Mutating a minibinder against a Pelagibacterales helicase-domain protein

The binder covers a target surface made of a helix, a neighbouring strand and the loops around them, where hydrophobic side chains lie among charged ones. The target is a helicase superfamily 3 single-stranded DNA/RNA virus domain-containing protein from Candidatus Pelagibacterales, and the sequence may be just one domain of it.

Target sequence: MSQLIFKFPFKTKYYEQDYYVSSNNFSAYRLIESWPNWPDKWVNIFGPKGCGKTHLTNILNKKIKKIKIFDAKTIDKVNMSELDNLKCLIIDNYEQNIDENFFYSILNHFKQLDSYVVVNSVIPIKSMSIKLKDLNSRTDGFVSLGIELPTDDLLRVIISKSFSDKQINLSPKISEYIIKNIDRSYEKVFKFIKEIDDLSLSSGKSININLIKKVLTNE

Starting binder, 63 residues: MEELFEKVVKELRKLFKEEGLEEPSREDLRELFRYLARQIGLDDLKNPKRREFFFEQVVEELK

Modelled complex:
Amino acid sequence: MSQLIFKFPFKTKYYEQDYYVSSNNFSAYRLIESWPNWPDKWVNIFGPKGCGKTHLTNILNKKIKKIKIFDAKTIDKVNMSELDNLKCLIIDNYEQNIDENFFYSILNHFKQLDSYVVVNSVIPIKSMSIKLKDLNSRTDGFVSLGIELPTDDLLRVIISKSFSDKQINLSPKISEYIIKNIDRSYEKVFKFIKEIDDLSLSSGKSININLIKKVLTNE
Amino acid sequence: MEELFEKVVKELRKLFKEEGLEEPSREDLRELFRYLARQIGLDDLKNPKRREFFFEQVVEELK
């Protein structure tokens, strides 16, 4: 019985396009996989930079022919007629400073089309300070899905796979040291992997604990 | 919050029974409730249609 719950959240699985699914991203992945059978057509995927939001929306983008991705910074340049034929709209990098009147117009447009909207953000859009009252009421229509910081198991898989792909073999002791000392940000994990790869190539030296310590302390 | 948890327990037990799965303990269901509250938020967990979808995803994974 307790084994049921702990096994569910802690097993890492490989899915489409090498997406790594663990307890931190399960709900978001299952929603994307269930397309078009969502509990609501509007979804807000939130989480820290590098958490896998873009990877998930790329998976969705490859499943759907009538889909477009716009950056929130340029949403005010979108011609509404460009949206008439879309089944799904993805708005990436949503921030509190978005043009609220224009975003509200987009949501009304997609409500009339009975079509899908996905918004990626760092925090839930429901948690943002929204000045336009009509827009604020529309945010209740979004299912909010959080992607948490990576688990230890997810980090092990990411680190092992990423270095194996670069033909770099890490001892279990080195791998555990990295996991215990690295920031839990996906962005910083991928930055770390890139820095180690670059240093390995430029120095010609094998990767050892002293090199790992230097990069983790940012010397 | 205890009212929502009791609804969740009742709904999850019904779904486990319908799918022929072994009935989970109340402690397991409390941990699953806390997990889903973190993942989708309490507001969405209070929404019957939204929580039912995620309950079905959990049960499908356990089959």
């Amino acid at each position: 019985m307790s084994q049921l719950i702990f096994k569910f959240p802690f097993k890492t699985k490989y899915y489409e396009q090498d997406y790594y699914v663990s307890s931190n991203n399960f709900s978001a992945y299952r929603l994307i996989e269930s397309w078009p059978n969502w509990p609501d057509k509007w979804v807000n995927i939130f989480g820290p930079k590098g958490c896998g939001k873009t990877h998930l929306t790329n998976i969705l983008n490859k499943k759907i022919k009538k889909i477009k991705i716009f950056d929130a910074k340029t949403i005010d340049k979108v011609n509404m007629s460009e949206l008439d034929n879309l089944k799904c709209l993805i708005i990436d990098n949503y921030e509190q400073n978005i043009d609220e009147n224009f975003f509200y117009s987009i949501l009304n447009h997609f409500k009339q089309l009975d079509s899908y909207v996905v918004v990626n953000s760092v925090i839930p859009i429901k948690s943002m300070s929204i000045k336009l009252k009509d827009l604020n009421s529309r945010t209740d229509g979004f299912v909010s899905l959080g992607i948490e910081l990576p688990t230890d198991d997810l980090l092990r898989v990411i680190i092992s796979k990423s270095f194996s792909d670069k033909q770099i073999n890490l001892s279990p002791k080195i791998s555990e040291y990295i996991i215990k000392n690295i920031d839990r940000s996906y962005e910083k994990v991928f930055k770390f992997i890139k820095e180690i790869d670059d240093l390995s190539l430029s120095s010609g030296k094998s990767i050892n604990i002293n090199l790992i310590k230097k990069v983790l302390t940012n010397e | 919050m205890e009212e929502l948890f009791e609804k969740v327990v009742k709904e999850l037990r019904k779904l486990f029974k319908e799918e022929g799965l072994e009935e989970p303990s109340r402690e397991d269901l409390r941990e699953l409730f806390r997990y889903l509250a973190r993942q989708i938020g309490l507001d969405d967990l209070k929404n019957p249609k939204r929580r039912e979808f995620f309950f079905e995803q959990v049960v499908e994974e356990l089959k």

All structures and binding effects here are computed rather than measured. Each round mutates the best design so far and is compared with it.

1. Binder Tyr35, in helix 2, rests against target Ser23 and hydrogen-bonds to its backbone. Might the Y35M variant be expected to bind more poorly? Yes, poorer binding is expected. The variant cannot be placed reliably on the target. Methionine lacks tyrosine's ring and hydroxyl, which may matter in the setting of this starting sequence.

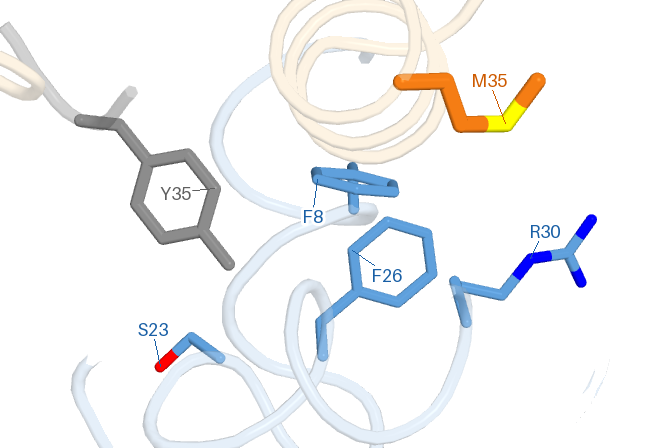
Y35M overlaid on the earlier pose near target Ser23 and Phe26, with the old side chain gray, the new one orange and target residues blue. Throughout, dashed lines are the polar contacts of just the one model drawn; some don't hold up in repeat predictions, and the text doesn't count them.

2. Ser25 sits in a binder loop and has no lasting contact with the target. Does binding survive S25T intact? No, it is predicted to weaken. How the variant docks is uncertain, and the contacts do not explain the loss.

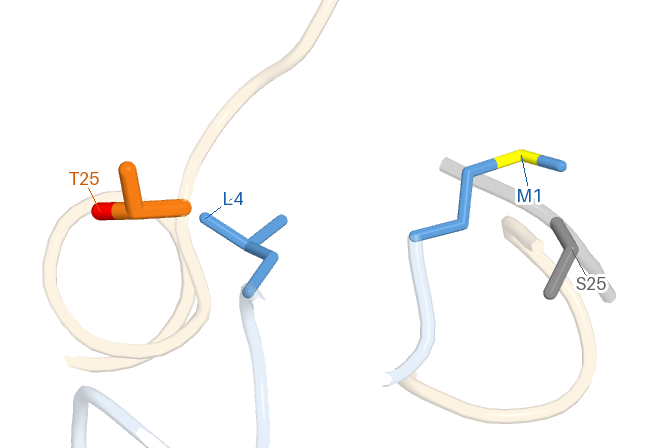
S25T overlaid on the earlier pose, with target Met1 and Leu4.

3. In binder helix 4, Arg50 forms a salt bridge with target Asp40, lies against Val143 and hydrogen-bonds to the backbone from Asp140 to Phe142. Binder Val58 meets target Phe8, while binder Glu23 and Phe55 have no steady partner. With E23D+R50K+F55L+V58A, is predicted binding tightened or loosened? Loosened, by the look of it. No dependable complex emerges. Lysine keeps the charge but not arginine's broad array of hydrogen-bond donors, one possible cause among these mutations.

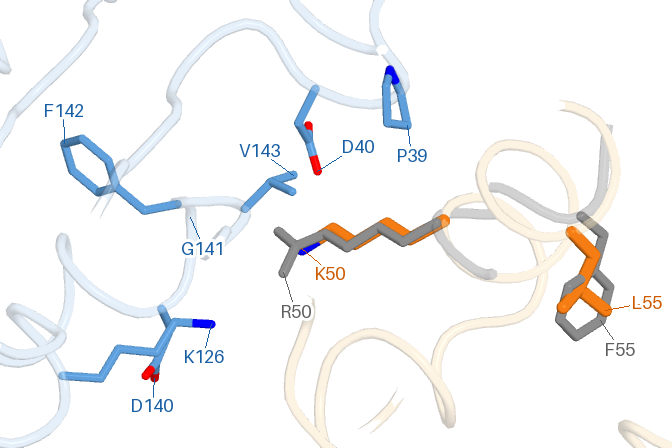
R50K and F55L, with target Asp40 and the stretch from Asp140 to Val143.

4. Binder Glu60, in helix 4, only grazes target Arg30. Suppose E60D were introduced: what would happen to binding? The prediction is that it would weaken. The binder's placement becomes unclear. Aspartate is less suited to a helix than glutamate, which may count for more than so faint a contact.

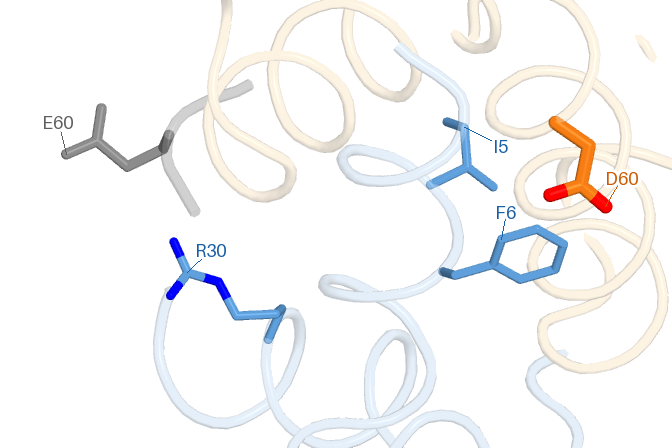
E60D overlaid on the earlier pose, with target Ile5, Phe6 and Arg30.

5. Binder Glu31 touches target Phe6, binder Phe54 nestles among target Ser27, Val143 and Leu145, and binder Val58 meets target Phe8. Is this binder improved by E31F+F54Y+V58F? It appears not; modelled binding worsens. With no trustworthy structure, one can only suspect crowding by the new rings, or a hydroxyl ill suited to the largely hydrophobic site around position 54.

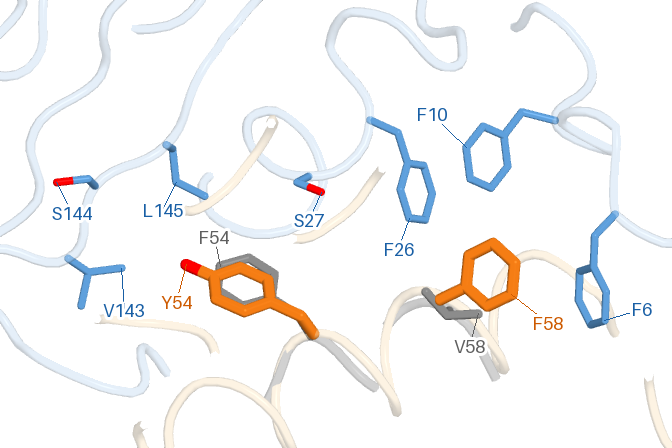
F54Y and V58F, with target Phe26, Ser27, Val143 and Leu145.

6. Binder Leu32 touches target Ile5. Binder Asp44, in helix 3, pairs with target Lys126 and contacts Val143 and the Ser144 backbone. Binder Glu61, in helix 4, pairs with target Lys13 and Arg30 while lying against Phe8 and Phe26. Would L32I+D44S+E61A disrupt binding? No, it enhances predicted binding, and all three mutations are carried forward. Ile32 meets target Phe6, Ser44 only brushes the target strand, and both Ala61 and binder Gln57 touch target Phe26. The lost salt bridges seem dispensable, and alanine may suit the aromatic surface, though no mutation can be credited alone.

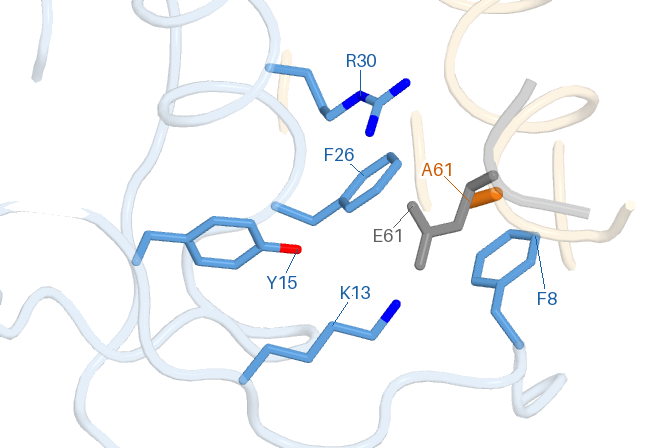
E61A, with target Phe8, Lys13, Phe26 and Arg30.

7. Binder Asp28 leans on target Phe6, binder Asp43 forms a salt bridge with target Lys126, and binder Phe54 still sits among target Ser27, Val143 and Leu145. Might the D28A+D43P+F54Q variant bind more poorly? Yes, far poorer binding is expected. No clear docking is found. Polar glutamine probably covers the hydrophobic strand residues badly, while proline removes a charge and may distort helix 3.

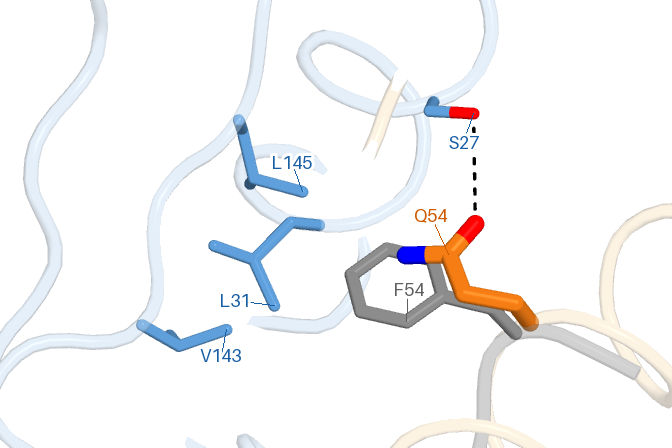
F54Q, with target Ser27, Leu31, Val143 and Leu145.

8. Binder Tyr35 now contacts target Phe8, Ser23 and Phe26, and binder Val58 also meets that Phe8. Binder Leu36 and Glu60 skim target Ser27 and Arg30, respectively. Does binding survive Y35D+L36F+V58A+E60N intact? No, it weakens in the prediction. Asp35 and Ala58 meet target Phe10 and Pro9 instead, while Phe36 and Asn60 make only glancing contact. Binder Gln39 gains hydrogen bonds, but binder Gln57 leaves target Phe26. Poorer coverage of target Phe8 and Phe26 may outweigh the gains.

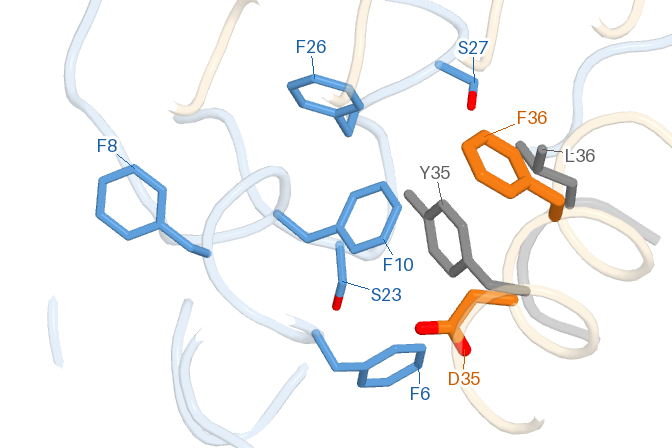
Y35D and L36F, with target Phe8, Phe10, Ser23 and Phe26.

9. Met1, at the binder's N-terminus, makes no steady target contact. With M1S, is computed binding tightened or loosened? Tightened, by the look of it, and the mutation is kept. Serine has no steady partner either, so the contacts leave the gain unexplained.

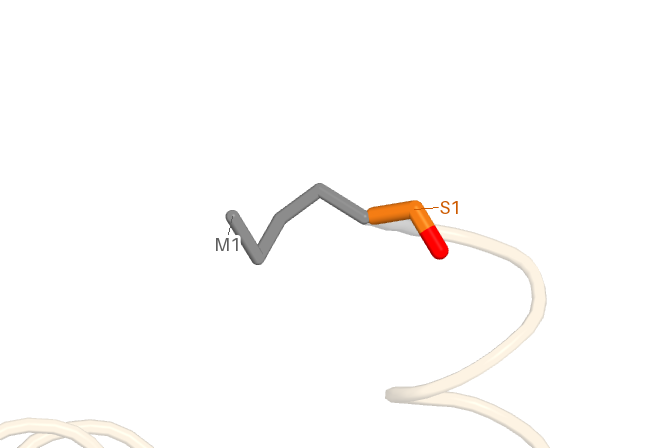
M1S, with no target residue near enough to draw.

10. Binder Tyr35 lies against target Phe8 and Ser23, hydrogen-bonding to the latter's backbone. Binder Ser44 grazes target Val143 and Ser144, and the binder's loop residues Glu23 and Ser25 hold no contact. Suppose E23D+S25A+Y35R+S44D were introduced: what would happen to binding? It would be expected to weaken greatly. The bound arrangement is uncertain. Arginine's charge may fit badly beside the target's aromatic rings, but the other mutations could also be responsible.

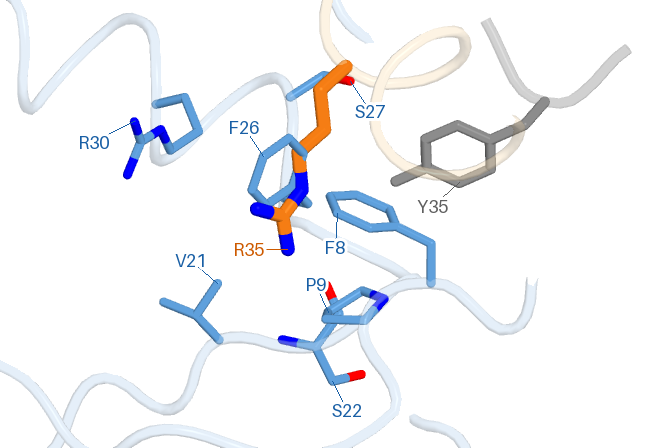
Y35R overlaid on the earlier pose, with target Phe8, Phe26 and Arg30.

11. Binder Tyr35 still touches target Phe8 and hydrogen-bonds to the backbone of target Ser23. Is this binder improved by Y35M? It appears so; predicted binding is far better, and the mutation is kept. Met35 settles against target Ser23 and Phe26, and binder Gln39 gains hydrogen bonds to target Ser27 and the Ser23 backbone. Flexible methionine may let Gln39 seat more closely. The same mutation hurt in round 1, so its benefit seems to depend on some of the mutations adopted since.

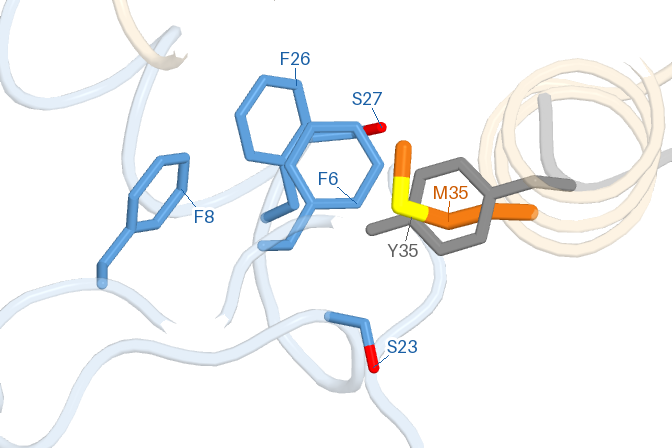
Y35M, with target Phe8, Ser23, Phe26 and Ser27.

12. Binder Lys49, in helix 4, lies along target Pro39 and hydrogen-bonds to its backbone. Would K49L disrupt binding? Yes, modelled binding is severely disrupted. The variant finds no convincing position on the target. Leucine's side chain cannot donate a hydrogen bond, which suggests that this target loop needs more than hydrophobic contact.

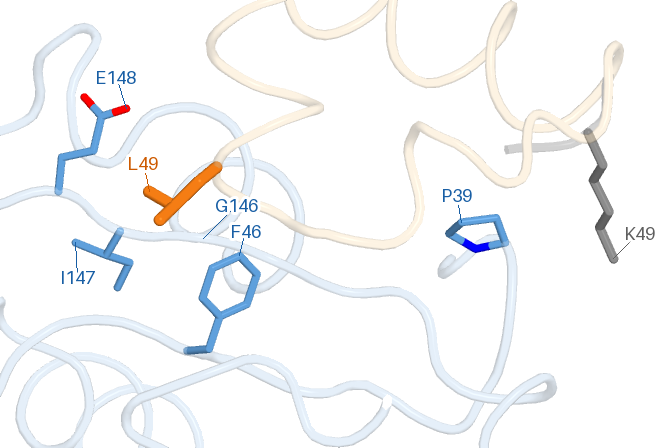
K49L overlaid on the earlier pose, with target Pro39, Phe46 and Glu148.

13. Binder Met35, Gln57 and Ala61 surround target Phe26 and also contact target Ser23, Arg30 and Phe8, respectively. Binder Phe55 has no steady contact. Might the M35F+F55A+Q57E+A61E variant bind more poorly? Yes, much poorer binding is expected. Phe35 adds contact with target Phe8 and Phe10, and both glutamates pair with target Arg30. However, binder Gln39 and Phe54 lose their packing against target Gly146 and Val143, so the new contacts may come at the cost of fit along the strand.

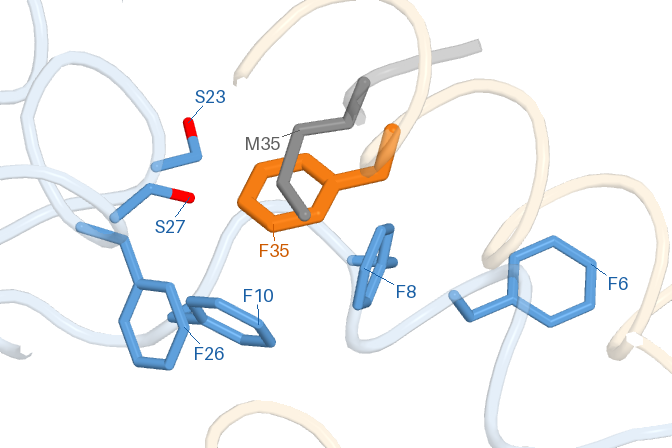
M35F, with target Phe8, Phe10, Ser23 and Phe26.

14. Binder Asp28 brushes target Ser2, and binder Ala61 touches target Phe8 and Phe26. Binder Arg50 contacts target Pro39, Asp40, Val143 and the Asp140 backbone. Does binding survive D28S+R50K+A61I intact? No, it is predicted to weaken sharply. Ser28 loses contact and Ile61 reaches target Arg30. Lys50 keeps the salt bridge to target Asp40 but loses the backbone hydrogen bond, and binder Phe54 leaves target Val143. Charge alone may not suffice at position 50, or isoleucine's bulk may displace helix 4.

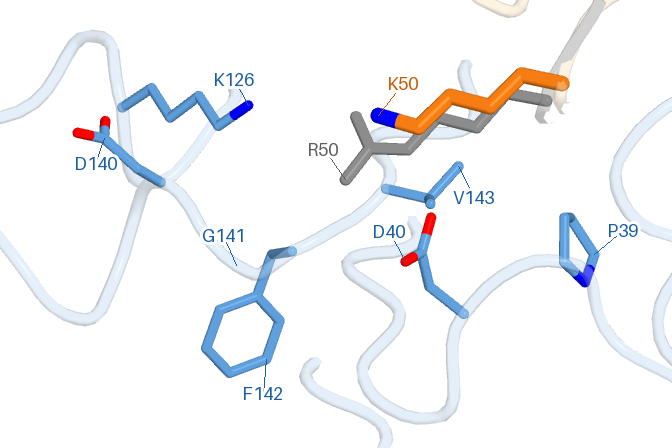
R50K, with target Pro39, Asp40, Asp140 and Val143.

15. In binder helix 4, Arg50 pairs with target Asp40, Phe53 fits among target Leu31, Ser34 and Pro39, and Gln57 hydrogen-bonds to target Arg30. Binder Glu31 now has no steady partner. With E31N+R50L+F53T+Q57Y, is predicted binding tightened or loosened? Greatly loosened, it seems. The complex cannot be modelled reliably, but removing a salt bridge and a well-seated ring together is a plausible cause.

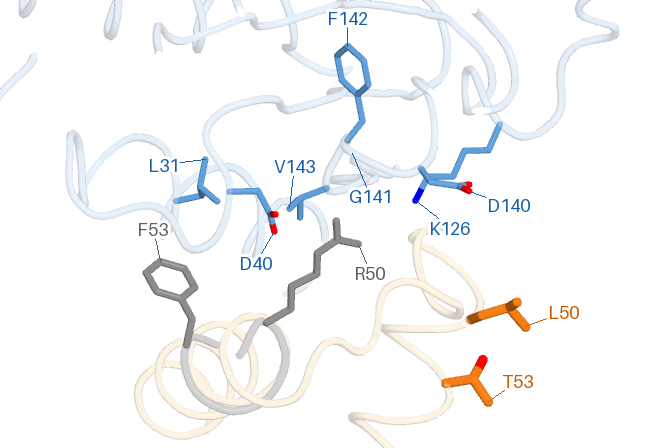
R50L and F53T overlaid on the earlier pose, with target Leu31, Asp40 and Val143.

16. Binder Arg38, in helix 2, forms a salt bridge with target Glu148. Binder Asp28 and Glu60 graze target Ser2 and Arg30, and Leu4 in binder helix 1 holds no contact. Suppose L4A+D28E+R38V+E60K were introduced: what would happen to binding? It is predicted to improve, and the set is kept. Glu28 reaches target Met1, while Lys60 stays peripheral. Val38 rests against target Glu148, which gains a salt bridge from binder Arg34 and a hydrogen bond from binder Gln39. Smaller valine may make room for these partners, although its effect is not isolated.

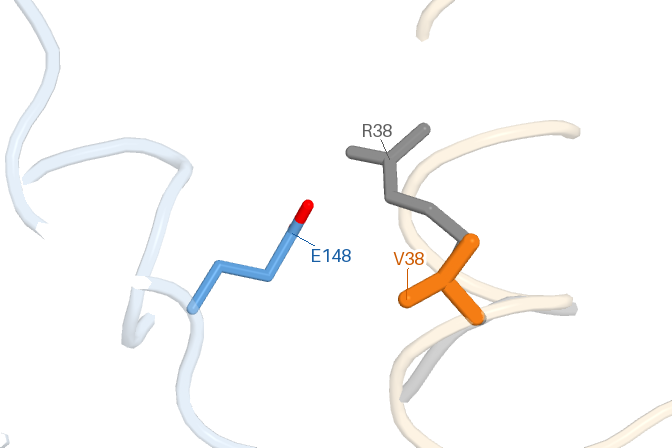
R38V, with target Glu148.

17. Binder Arg50 contacts target Pro39, Asp40 and Val143, binder Phe53 meets target Leu31, Ser34 and Pro39, and binder Gln57 spans target Phe26 and Arg30. Is this binder improved by R50W+F53W+Q57Y? It appears not; computed binding is far worse. Trp50 keeps its packing but loses the salt bridge, while Trp53 and Tyr57 both contact target Ser34. The binder shifts, and its Lys49 loses the hydrogen bond to target Pro39. The larger rings probably push helix 4 out of place.

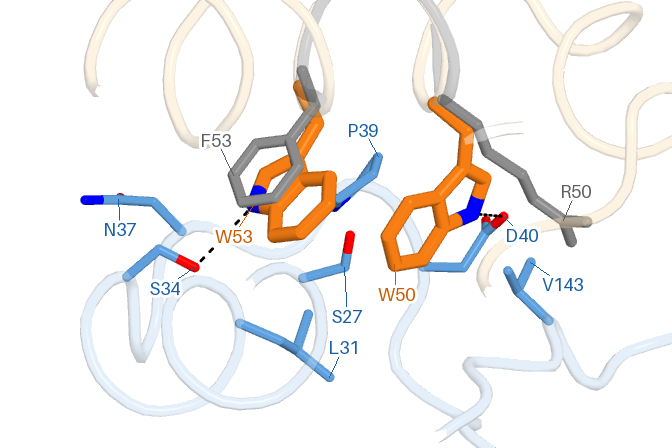
R50W and F53W, with target Leu31, Ser34, Pro39 and Asp40.

The best design overall comes from round 16 and is predicted to bind far better than the start, with a confidently modelled interface. It carries M1S+L4A+D28E+L32I+Y35M+R38V+D44S+E60K+E61A.

Final sequence: SEEAFEKVVKELRKLFKEEGLEEPSREELREIFRMLAVQIGLDSLKNPKRREFFFEQVVKALK

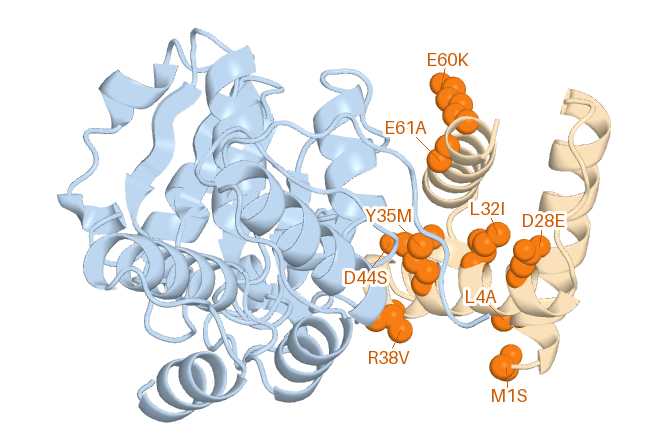
The whole final complex, with the target pale blue, the binder pale orange and side chains that differ from the start as orange spheres.

What does this target want from a binder? On helix 4, the predictions favor Lys49 to hydrogen-bond to the target's Pro39 backbone and Arg50 to pair with target Asp40. They favor phenylalanine at 53 and 54 over target Leu31, Pro39 and Leu145, Gln57 beside target Arg30, and compact, nonpolar Val58 and Ala61 against target Phe26. Of these positions, only 49 is tested alone.

On helix 2, they favor flexible, hydrophobic Met35, though only once the earlier mutations are in place, along with Arg34 and Val38 at target Glu148. Binder Gln39, never mutated, links the target's helix and strand through hydrogen bonds. The predictions discourage leucine at 49 and, on the evidence of combined mutations, charge at 35, polar replacements for Phe53 or Phe54, and larger rings along helix 4. They also suggest that extra salt bridges are a poor trade for the fit of these central residues.